# Learning a thermonuclease surface one change at a time

The target is a thermonuclease family protein from Labrys, and the binder is a 69-residue minibinder.

Target sequence: MIKPVTILLLAATALVAPSWAKVRTMPPRTDVVEGFELRVIDGDTVALGDVRLRIENIDAPETGHASCWYEKQLGQASADILAEFLVGQRVTIRYIGRIDRYDRPLVRIANRVGDVGEQMVKARAALPWAYGAKAKAWRKAQWCGGK

Starting binder sequence: QLTEEEEQEEEFLRAQISFIKYLLKKAEKASESGDSSSFVGNLTPSEIEELKEMLERFEEELKELEKKQ

This is the structural model for those sequences.
């Protein structure tokens, strides 16, 4: 049984292809911007101009696509807390080199204190991403199925 | 002992409980200072009560998981 221990770039090599499918990529880079240049979409997504950036180390409740009142409140509160971590300062955006299936570059964002994703988890405004896509449907059922 | 899935549920419940308590605390502070510039400062008494109901539910669910330990 072959375990995926290497993330393959789309450069189609003789290397073992992981079972978690093809990964879209971009060159890693780092930008420094003023916090006001980022528009908060929800607690794990910001926009820089027309490009949506996904904060890769966290998962936050949705806002515009919330399935119920409670999820919407969580999502709006999470977005507000993210905005608080960005306002009034310069932030560093590190593009890690991957693009998700929704065409969002994956990023880490840092403010004067440090990694914003970690600060969001510490503030309980987001969950660590390790609880990922499989748990998302379950979380929505917990937020919305019991009212 | 908890299964791996139940451990993930426990972590989720603890995070939700902490987050709701944090929101309720921020809403209380915003009300005391008259700050309506934030989302939490504009929560109505009915919306606050709904958050408290969700908190009670998650606390009950966590209790059930804790009984398995």
């Amino acid at each position: 049984m072959i375990k995926p221990v290497t993330i393959l770039l789309l450069a189609a090599t003789a290397l073992v292809a992981p079972s978690w499918a093809k990964v879209r990529t971009m060159p890693p880079r780092t930008d420094v911007v003023e916090g006001f240049e980022l528009r908060v979409i929800d607690g794990d997504t910001v926009a820089l101009g027309d490009v949506r950036l996904r904060i890769e180390n966290i998962d936050a409740p949705e806002t515009g696509h919330a399935s119920c009142w409670y999820e919407k409140q969580l999502g709006q509160a999470s977005a507000d807390i993210l905005a608080e971590f960005l306002v009034g300062q310069r932030v560093t955006i590190r593009y890690i080199g991957r693009i998700d299936r929704y065409d969002r570059p994956l990023v880490r964002i840092a403010n004067r204190v440090g990694d914003v994703g970690e600060q969001m988890v510490k503030a309980r405004a987001a969950l660590p991403w390790a609880y990922g896509a499989k748990a998302k449907a379950w979380r929505k059922a917990q937020w919305c199925g019991g009212k | 002992q908890l299964t791996e899935e139940e451990e993930q549920e426990e972590e989720f419940l603890r995070a939700q409980i902490s987050f709701i308590k944090y929101l309720l605390k921020k809403a209380e502070k915003a009300s005391e200072s008259g700050d309506s510039s934030s989302f939490v400062g504009n929560l109505t008494p009915s919306e606050i009560e709904e958050l408290k109901e969700m908190l009670e539910r998650f606390e009950e669910e966590l209790k059930e998981l804790e009984k398995k330990q």

Every structure and every effect on binding described here is computed, drawn from how a structure prediction model scores the interface, and none of it is measured.

1. What happens if, in the binder's first helix, phenylalanine 19 to valine and tyrosine 22 to phenylalanine are combined with glutamate 50 to lysine in the second helix? The mutant is computed to be neutral, about level with the starting design, which stays the current lead. The model places neither version on the target with confidence, so there are no dependable contacts to compare. Position 19 stays apolar and position 22 stays aromatic, which may be why so little moves, but the three changes cannot be told apart.

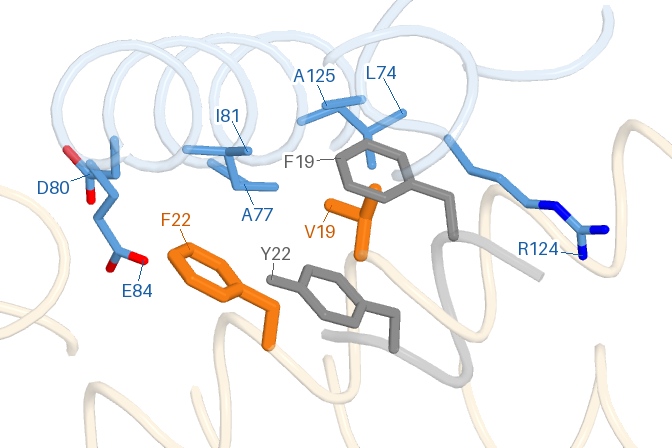
Phenylalanine 19 to valine and tyrosine 22 to phenylalanine, near the target's Leu74, Ala77, Asp80 and Ala125; old side chains are gray, new ones orange and the target's residues blue. Throughout, dashed lines are the polar contacts of just the one model drawn; the text follows the consensus of the predictions, so the two can differ.

2. Can the current lead take glutamine 16 to methionine and tyrosine 22 to histidine in the first helix, together with phenylalanine 39 to lysine in the loop between the helices? This mutant is a poorer predicted binder, and the lead is kept. With no reliable placement before or after, the contacts offer no explanation. Swapping an apolar ring for a charge at 39 is one possible cause, but any of the three could be responsible.

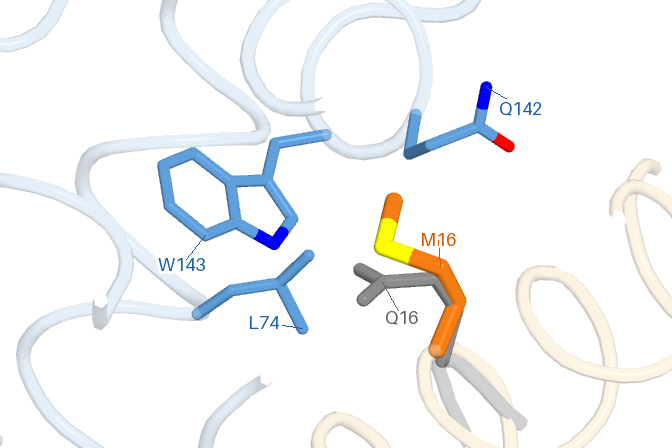
Glutamine 16 to methionine, with the old binder laid onto the new pose and the target's Leu74, Gln142 and Trp143 drawn.

3. How does the second helix respond to one change, phenylalanine 58 to lysine? It is computed to be unfavorable, so phenylalanine stays. The modelled position of the binder is too uncertain to say what residue 58 touches in either version. Lysine replaces a large apolar ring with a flexible positive charge, and losing that apolar surface is a reasonable suspect.

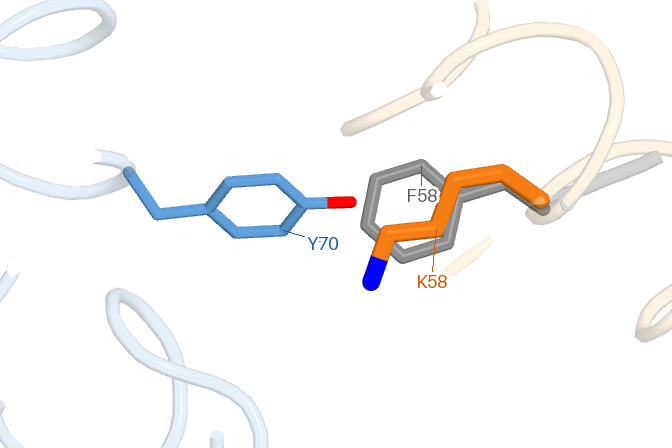
Phenylalanine 58 to lysine, with the old binder laid onto the new pose and the target's Tyr70 drawn.

4. Does a negative charge matter further along the same helix, where glutamate 61 to glutamine is tried alone? The mutant performs about as well as the current lead in silico, and the lead does not change. Glutamine is nearly the same size as glutamate and still polar, so the result suggests that the charge at 61 counts for little. No trustworthy contact is available to test that idea.

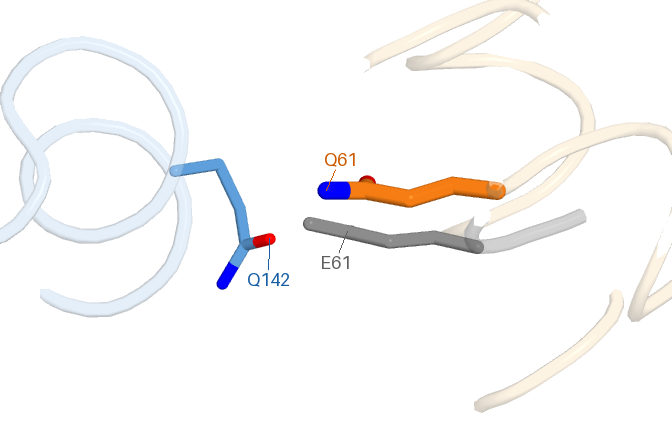
Glutamate 61 to glutamine, beside the target's Gln142.

5. What if a large side chain in the first helix is removed altogether, phenylalanine 12 to glycine? The mutant underperforms the current lead in silico and is set aside. Glycine has no side chain to bury and also tends to loosen a helix, so either effect could contribute. The model is not sure enough of the binding position to choose between them.

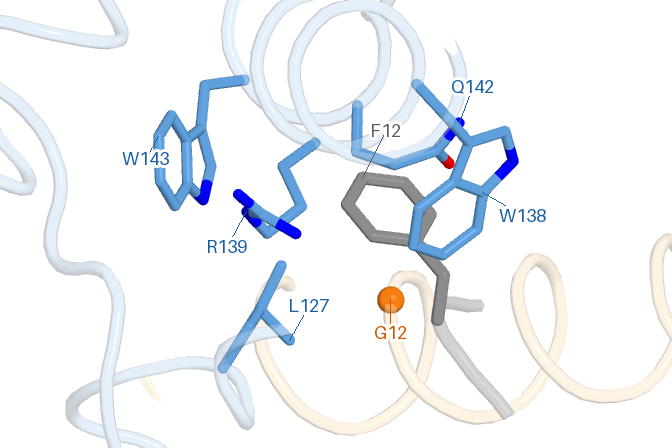
Phenylalanine 12 to glycine, near the target's Leu127, Trp138, Gln142 and Trp143.

6. Three places change at once here: lysine 26 to tyrosine in the first helix, phenylalanine 39 to glutamine in the loop and phenylalanine 58 to leucine in the second helix. Is the combination an advance? It is a poorer predicted binder than the current lead, which stands. A positive charge and two aromatic rings are all lost, and any of these may hurt. Without a dependable placement, the blame cannot be divided.

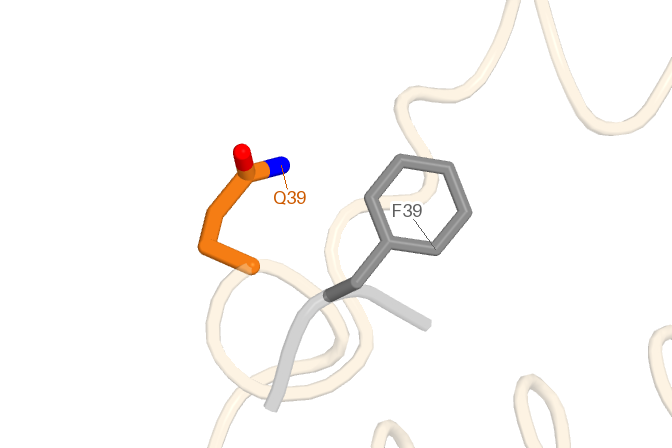
Phenylalanine 39 to glutamine, with the old binder laid onto the new pose and no target residue close enough to be drawn.

7. Would serine 18 to glutamate in the first helix, with leucine 51 to tyrosine and phenylalanine 58 to leucine in the second, do any better? Computed as unfavorable, the trio is not carried forward. It adds a negative charge at 18, a bulkier and more polar side chain at 51, and a smaller, non-aromatic one at 58. The uncertain pose gives no way to rank these effects.

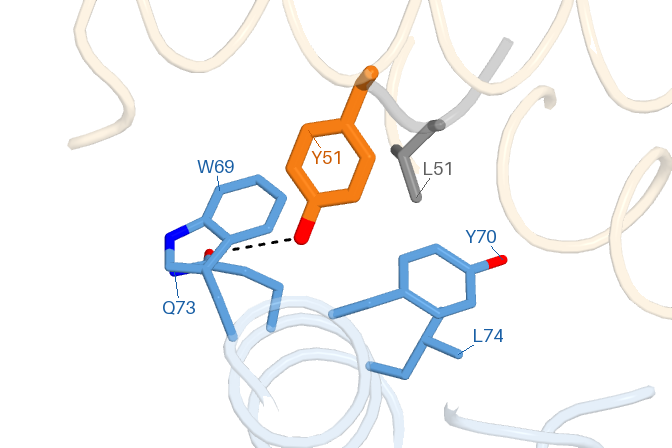
Leucine 51 to tyrosine, near the target's Trp69, Tyr70, Gln73 and Leu74.

8. Suppose phenylalanine 12 to glutamine and tyrosine 22 to phenylalanine are made in the first helix, and glutamate 47 to aspartate in the second. How does this mutant compare? It underperforms in silico, and the current lead remains in place. Glutamine keeps some bulk at 12 but is polar where phenylalanine is apolar, which may be part of the cost. That is only an inference, since two other changes came with it and no firm contacts are available.

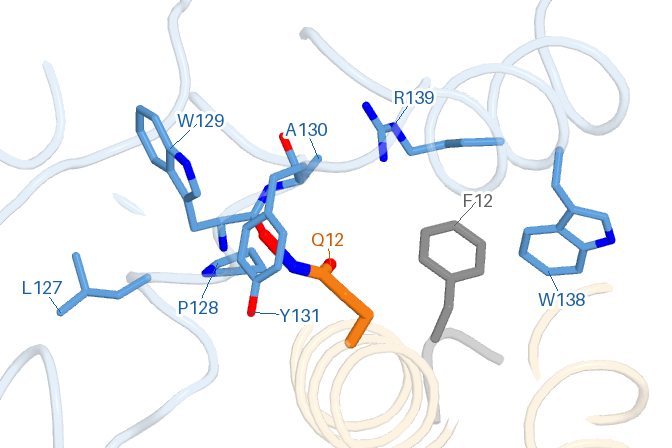
Phenylalanine 12 to glutamine, near the target's Leu127, Pro128, Trp129 and Trp138.

9. What does the positive charge late in the first helix contribute, if lysine 26 to leucine is the only change? The mutant is a poorer predicted binder, and lysine is retained. Leucine is apolar and cannot pair with an acidic partner, so the missing charge is the simplest suspect. The model does not place either version well enough to name that partner.

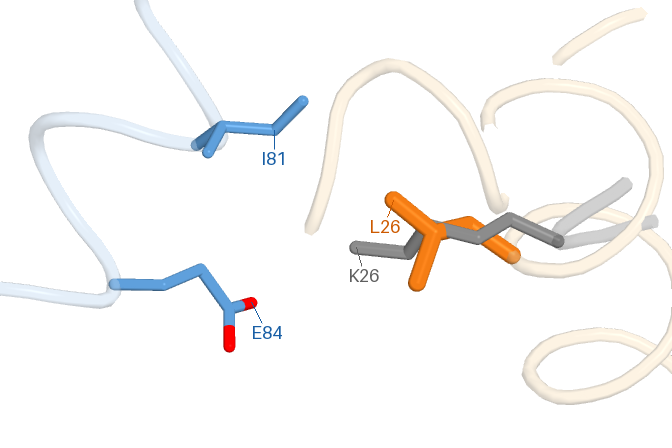
Lysine 26 to leucine, beside the target's Ile81 and Glu84.

10. And a positive charge in the second helix: what follows from arginine 57 to isoleucine? This too is computed to be unfavorable, and the current lead is unchanged. The helix is rich in glutamate, so arginine may help to balance its own neighbors rather than touch the target. No confident contact supports or excludes that reading.

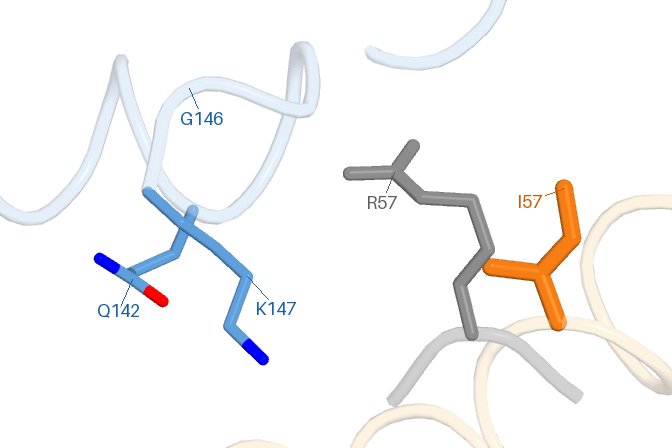
Arginine 57 to isoleucine, near the target's Gln142, Gly146 and Lys147.

11. The first helix now takes three changes together: phenylalanine 12 to tryptophan, serine 18 to glutamate and phenylalanine 19 to tyrosine. Do larger or more polar side chains help? The mutant underperforms the current lead in silico and is dropped. Tryptophan is bulkier than phenylalanine, glutamate brings a charge, and tyrosine adds a polar group to an apolar ring. Any of these could be unwelcome, and the uncertain pose does not single one out.

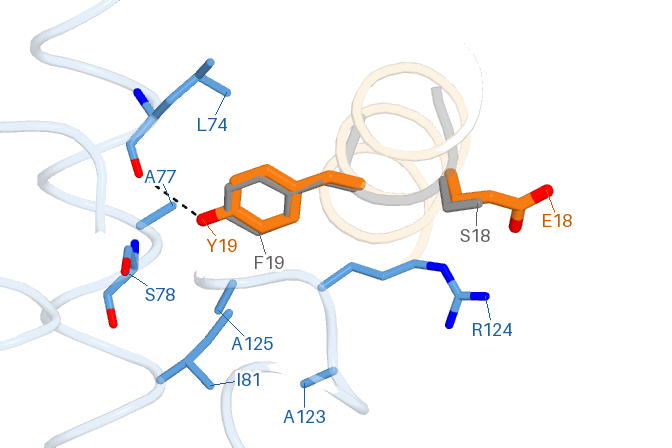
Phenylalanine 19 to tyrosine and serine 18 to glutamate, near the target's Leu74, Ala77, Ala123 and Arg124.

12. In the middle of the second helix, what does methionine 54 to lysine do on its own? It greatly outperforms the current lead in silico and becomes the new lead. Methionine 54 had no confidently modelled contact. Lysine 54 is now placed against the target's Tyr70, and its side chain hydrogen-bonds to the backbone of Trp143. A polar, charged end that can make such a bond may explain part of the gain, though the contacts of the earlier pose are too unsure for a full comparison.

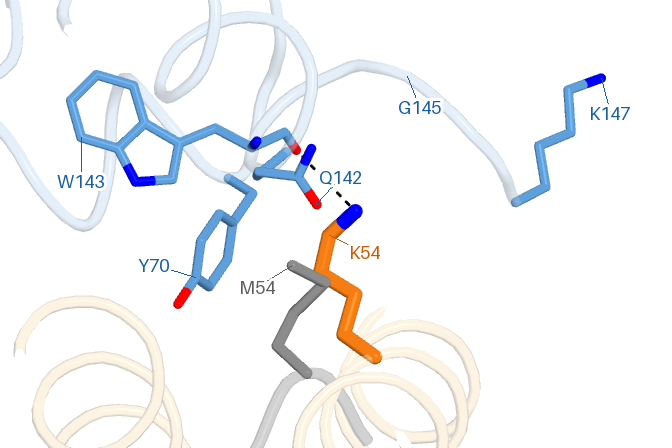
Methionine 54 to lysine, near the target's Tyr70, Gln142, Trp143 and Lys147.

13. With lysine 54 in place, can the second helix accept leucine 51 to threonine? The mutant is a poorer predicted binder, so leucine remains. Leucine 51 rests against the target's Trp69 and Tyr70, while threonine makes only slight contact with either. Phe19 also loses its packing against Tyr70 and Gln73, and Ala15 its contact with Arg124. New contacts, Glu11 with Pro128 and Arg14 with Arg124, do not make up for this, and the second sets two positive charges close together. The likely reason is that threonine, smaller and more polar, covers the two aromatic residues less well.

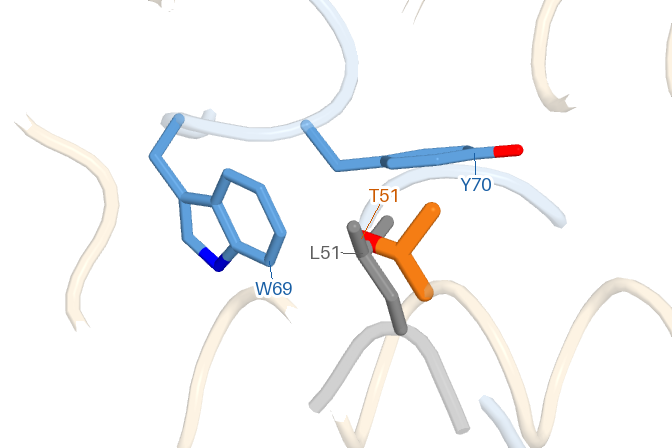
Leucine 51 to threonine, against the target's Trp69 and Tyr70.

14. Back in the first helix, what comes of phenylalanine 19 to leucine alone? It is a far better predicted binder, and leucine 19 joins lysine 54 in the current lead. Phenylalanine packed against the target's Tyr70, Gln73, Leu74 and Ala77. The binder then shifts, and leucine keeps Leu74 and Ala77 while reaching Ser78 and Ala125. The side chain of Ser18 gains a hydrogen bond to the backbone of Ala123. The move has costs: Gln16 and Lys54 each lose a hydrogen bond to Trp143, and Arg14 now lies close to the like-charged Arg124. Leucine is apolar but smaller than phenylalanine, which may be what allows the new arrangement.

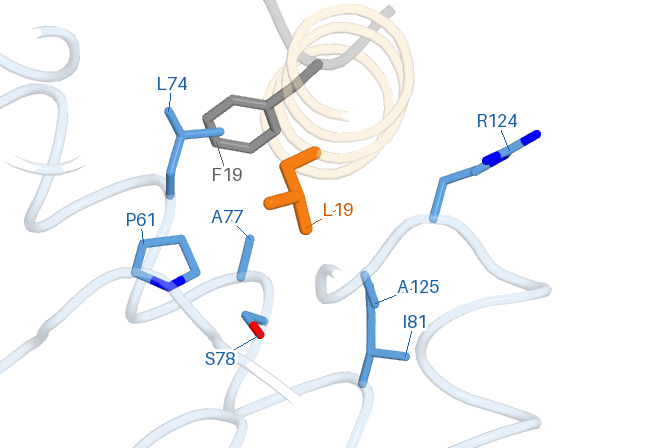
Phenylalanine 19 to leucine, near the target's Leu74, Ala77, Ser78 and Ala125.

15. One turn further on, does tyrosine 22 to histidine alter this lead? The mutant is computed to be neutral, and the lead keeps its tyrosine. Both side chains pack against the target's Ala77, Asp80 and Ile81. Tyrosine hydrogen-bonds to Glu84 and histidine to Asp80, so one acidic partner replaces another. Glu47 of the binder also gains a hydrogen bond to Trp69, with no visible effect on the ranking. Since both residues are aromatic and able to hydrogen-bond, a near-tie is plausible.

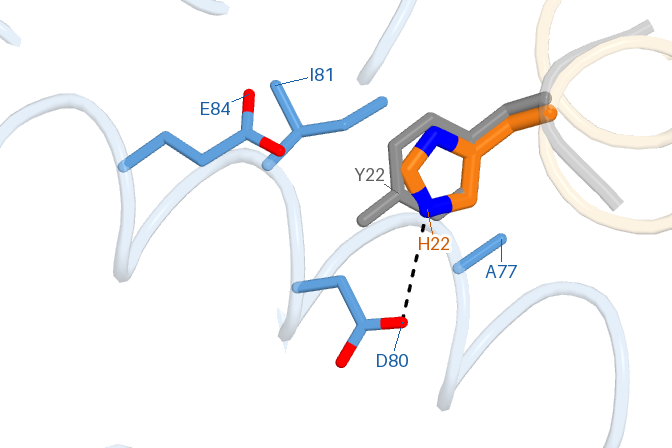
Tyrosine 22 to histidine, near the target's Ala77, Asp80, Ile81 and Glu84.

16. Now alanine 15 to valine and leucine 23 to valine in the first helix are joined by lysine 54 to glutamate in the second. What is the net effect? The mutant outperforms the current lead in silico, a plain gain, and all three changes are carried forward. Alanine 15 only grazed the target's Arg124 and Leu127, while valine packs against both, and against Ala126 and Trp143. Leucine 23 packed on Gln73 and Ala77, which valine hardly reaches. Lysine 54 leaned on Tyr70, and glutamate has just a slight contact with Lys147. Elsewhere Leu19 gains Pro61, Phe39 gains Ala77 and Leu43 gains Trp69, while Glu50 loses Trp69. The added apolar contact at 15 is the most visible benefit, but the three changes were never separated.

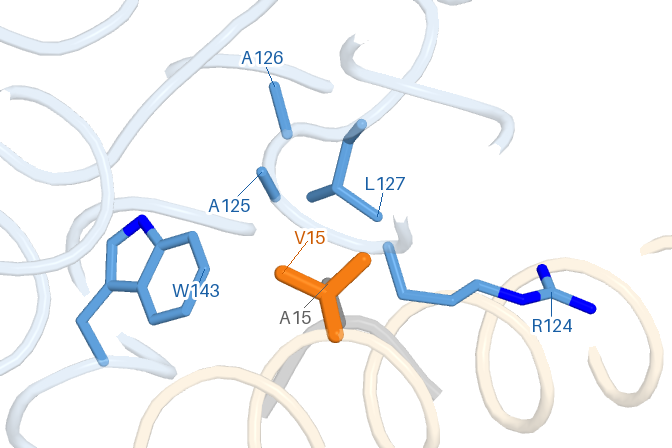
Alanine 15 to valine, near the target's Arg124, Ala126, Leu127 and Trp143.

17. Finally, can the first helix exchange one small polar residue for another, serine 18 to asparagine? The mutant ranks level with the current lead in silico, and serine is kept. Either side chain hydrogen-bonds to the backbone of the target's Ala123 and Arg124 and packs on Arg124. With the same contacts on both sides, a tie is what one would expect.

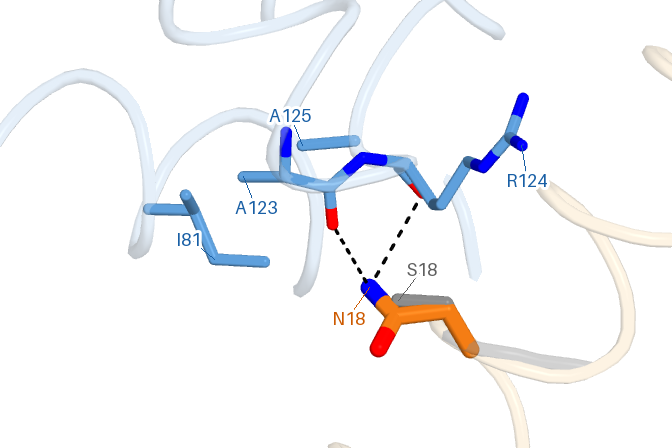
Serine 18 to asparagine, near the target's Ala123, Arg124 and Ala125.

The best design overall is therefore the lead from the sixteenth trial, a far better predicted binder than the starting design and now confidently placed. It differs from the start at four positions: valine 15, leucine 19, valine 23 and glutamate 54.

Final binder sequence: QLTEEEEQEEEFLRVQISLIKYVLKKAEKASESGDSSSFVGNLTPSEIEELKEELERFEEELKELEKKQ

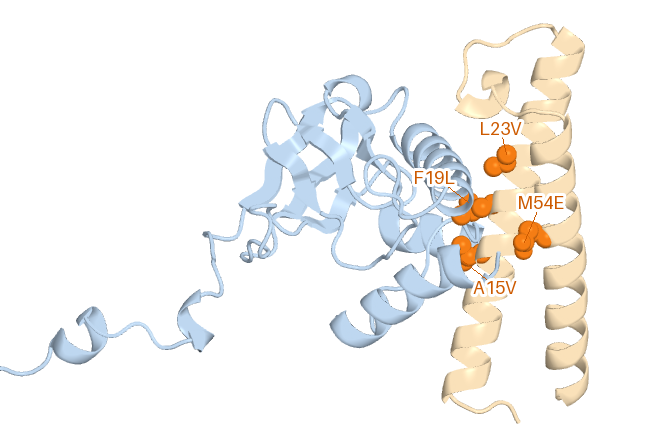
The whole final complex, with the target pale blue, the binder pale orange and the changed side chains shown as orange spheres.

What does this target want from a binder? The predictions favor a first helix that carries most of the interface with apolar side chains. Phe12 meets the target's Leu127, Gln142 and Trp143; glycine there is computed to be worse, and glutamine and tryptophan appeared only in poorer combinations. Leucine suits position 19, among Pro61, Leu74, Ala77, Ser78 and Ala125, whereas tyrosine appeared only in a losing trio. Valine at 15 looks useful, although it arrived in company.

Polar groups seem to help where they have a partner. At 18, serine or asparagine can bond to the target's backbone, while glutamate was present in two poorer mutants. At 22, tyrosine or histidine can reach the acidic Asp80 and Glu84. At 26, a positive charge is favored, since lysine forms a salt bridge with Asp80 in the final model and leucine is computed to be worse.

The second helix and the loop before it cover Trp69 and Tyr70. Leu51 should stay apolar, as threonine gives up much of that contact, and Leu43 and Glu47 also meet Trp69. Phe39 packs on Gln76 and Ala77, and both polar replacements came in poorer combinations. Position 54 is less settled: lysine alone is far better than methionine, yet glutamate came in with a further gain.

The predictions advise against trimming or polarizing the apolar contacts, and against removing the charge at 26. They also favor keeping Phe58 and Arg57, though neither has a listed contact with the target, so the reason remains open. Arg14, close to the like-charged Arg124, is a possible weak point that no trial examined.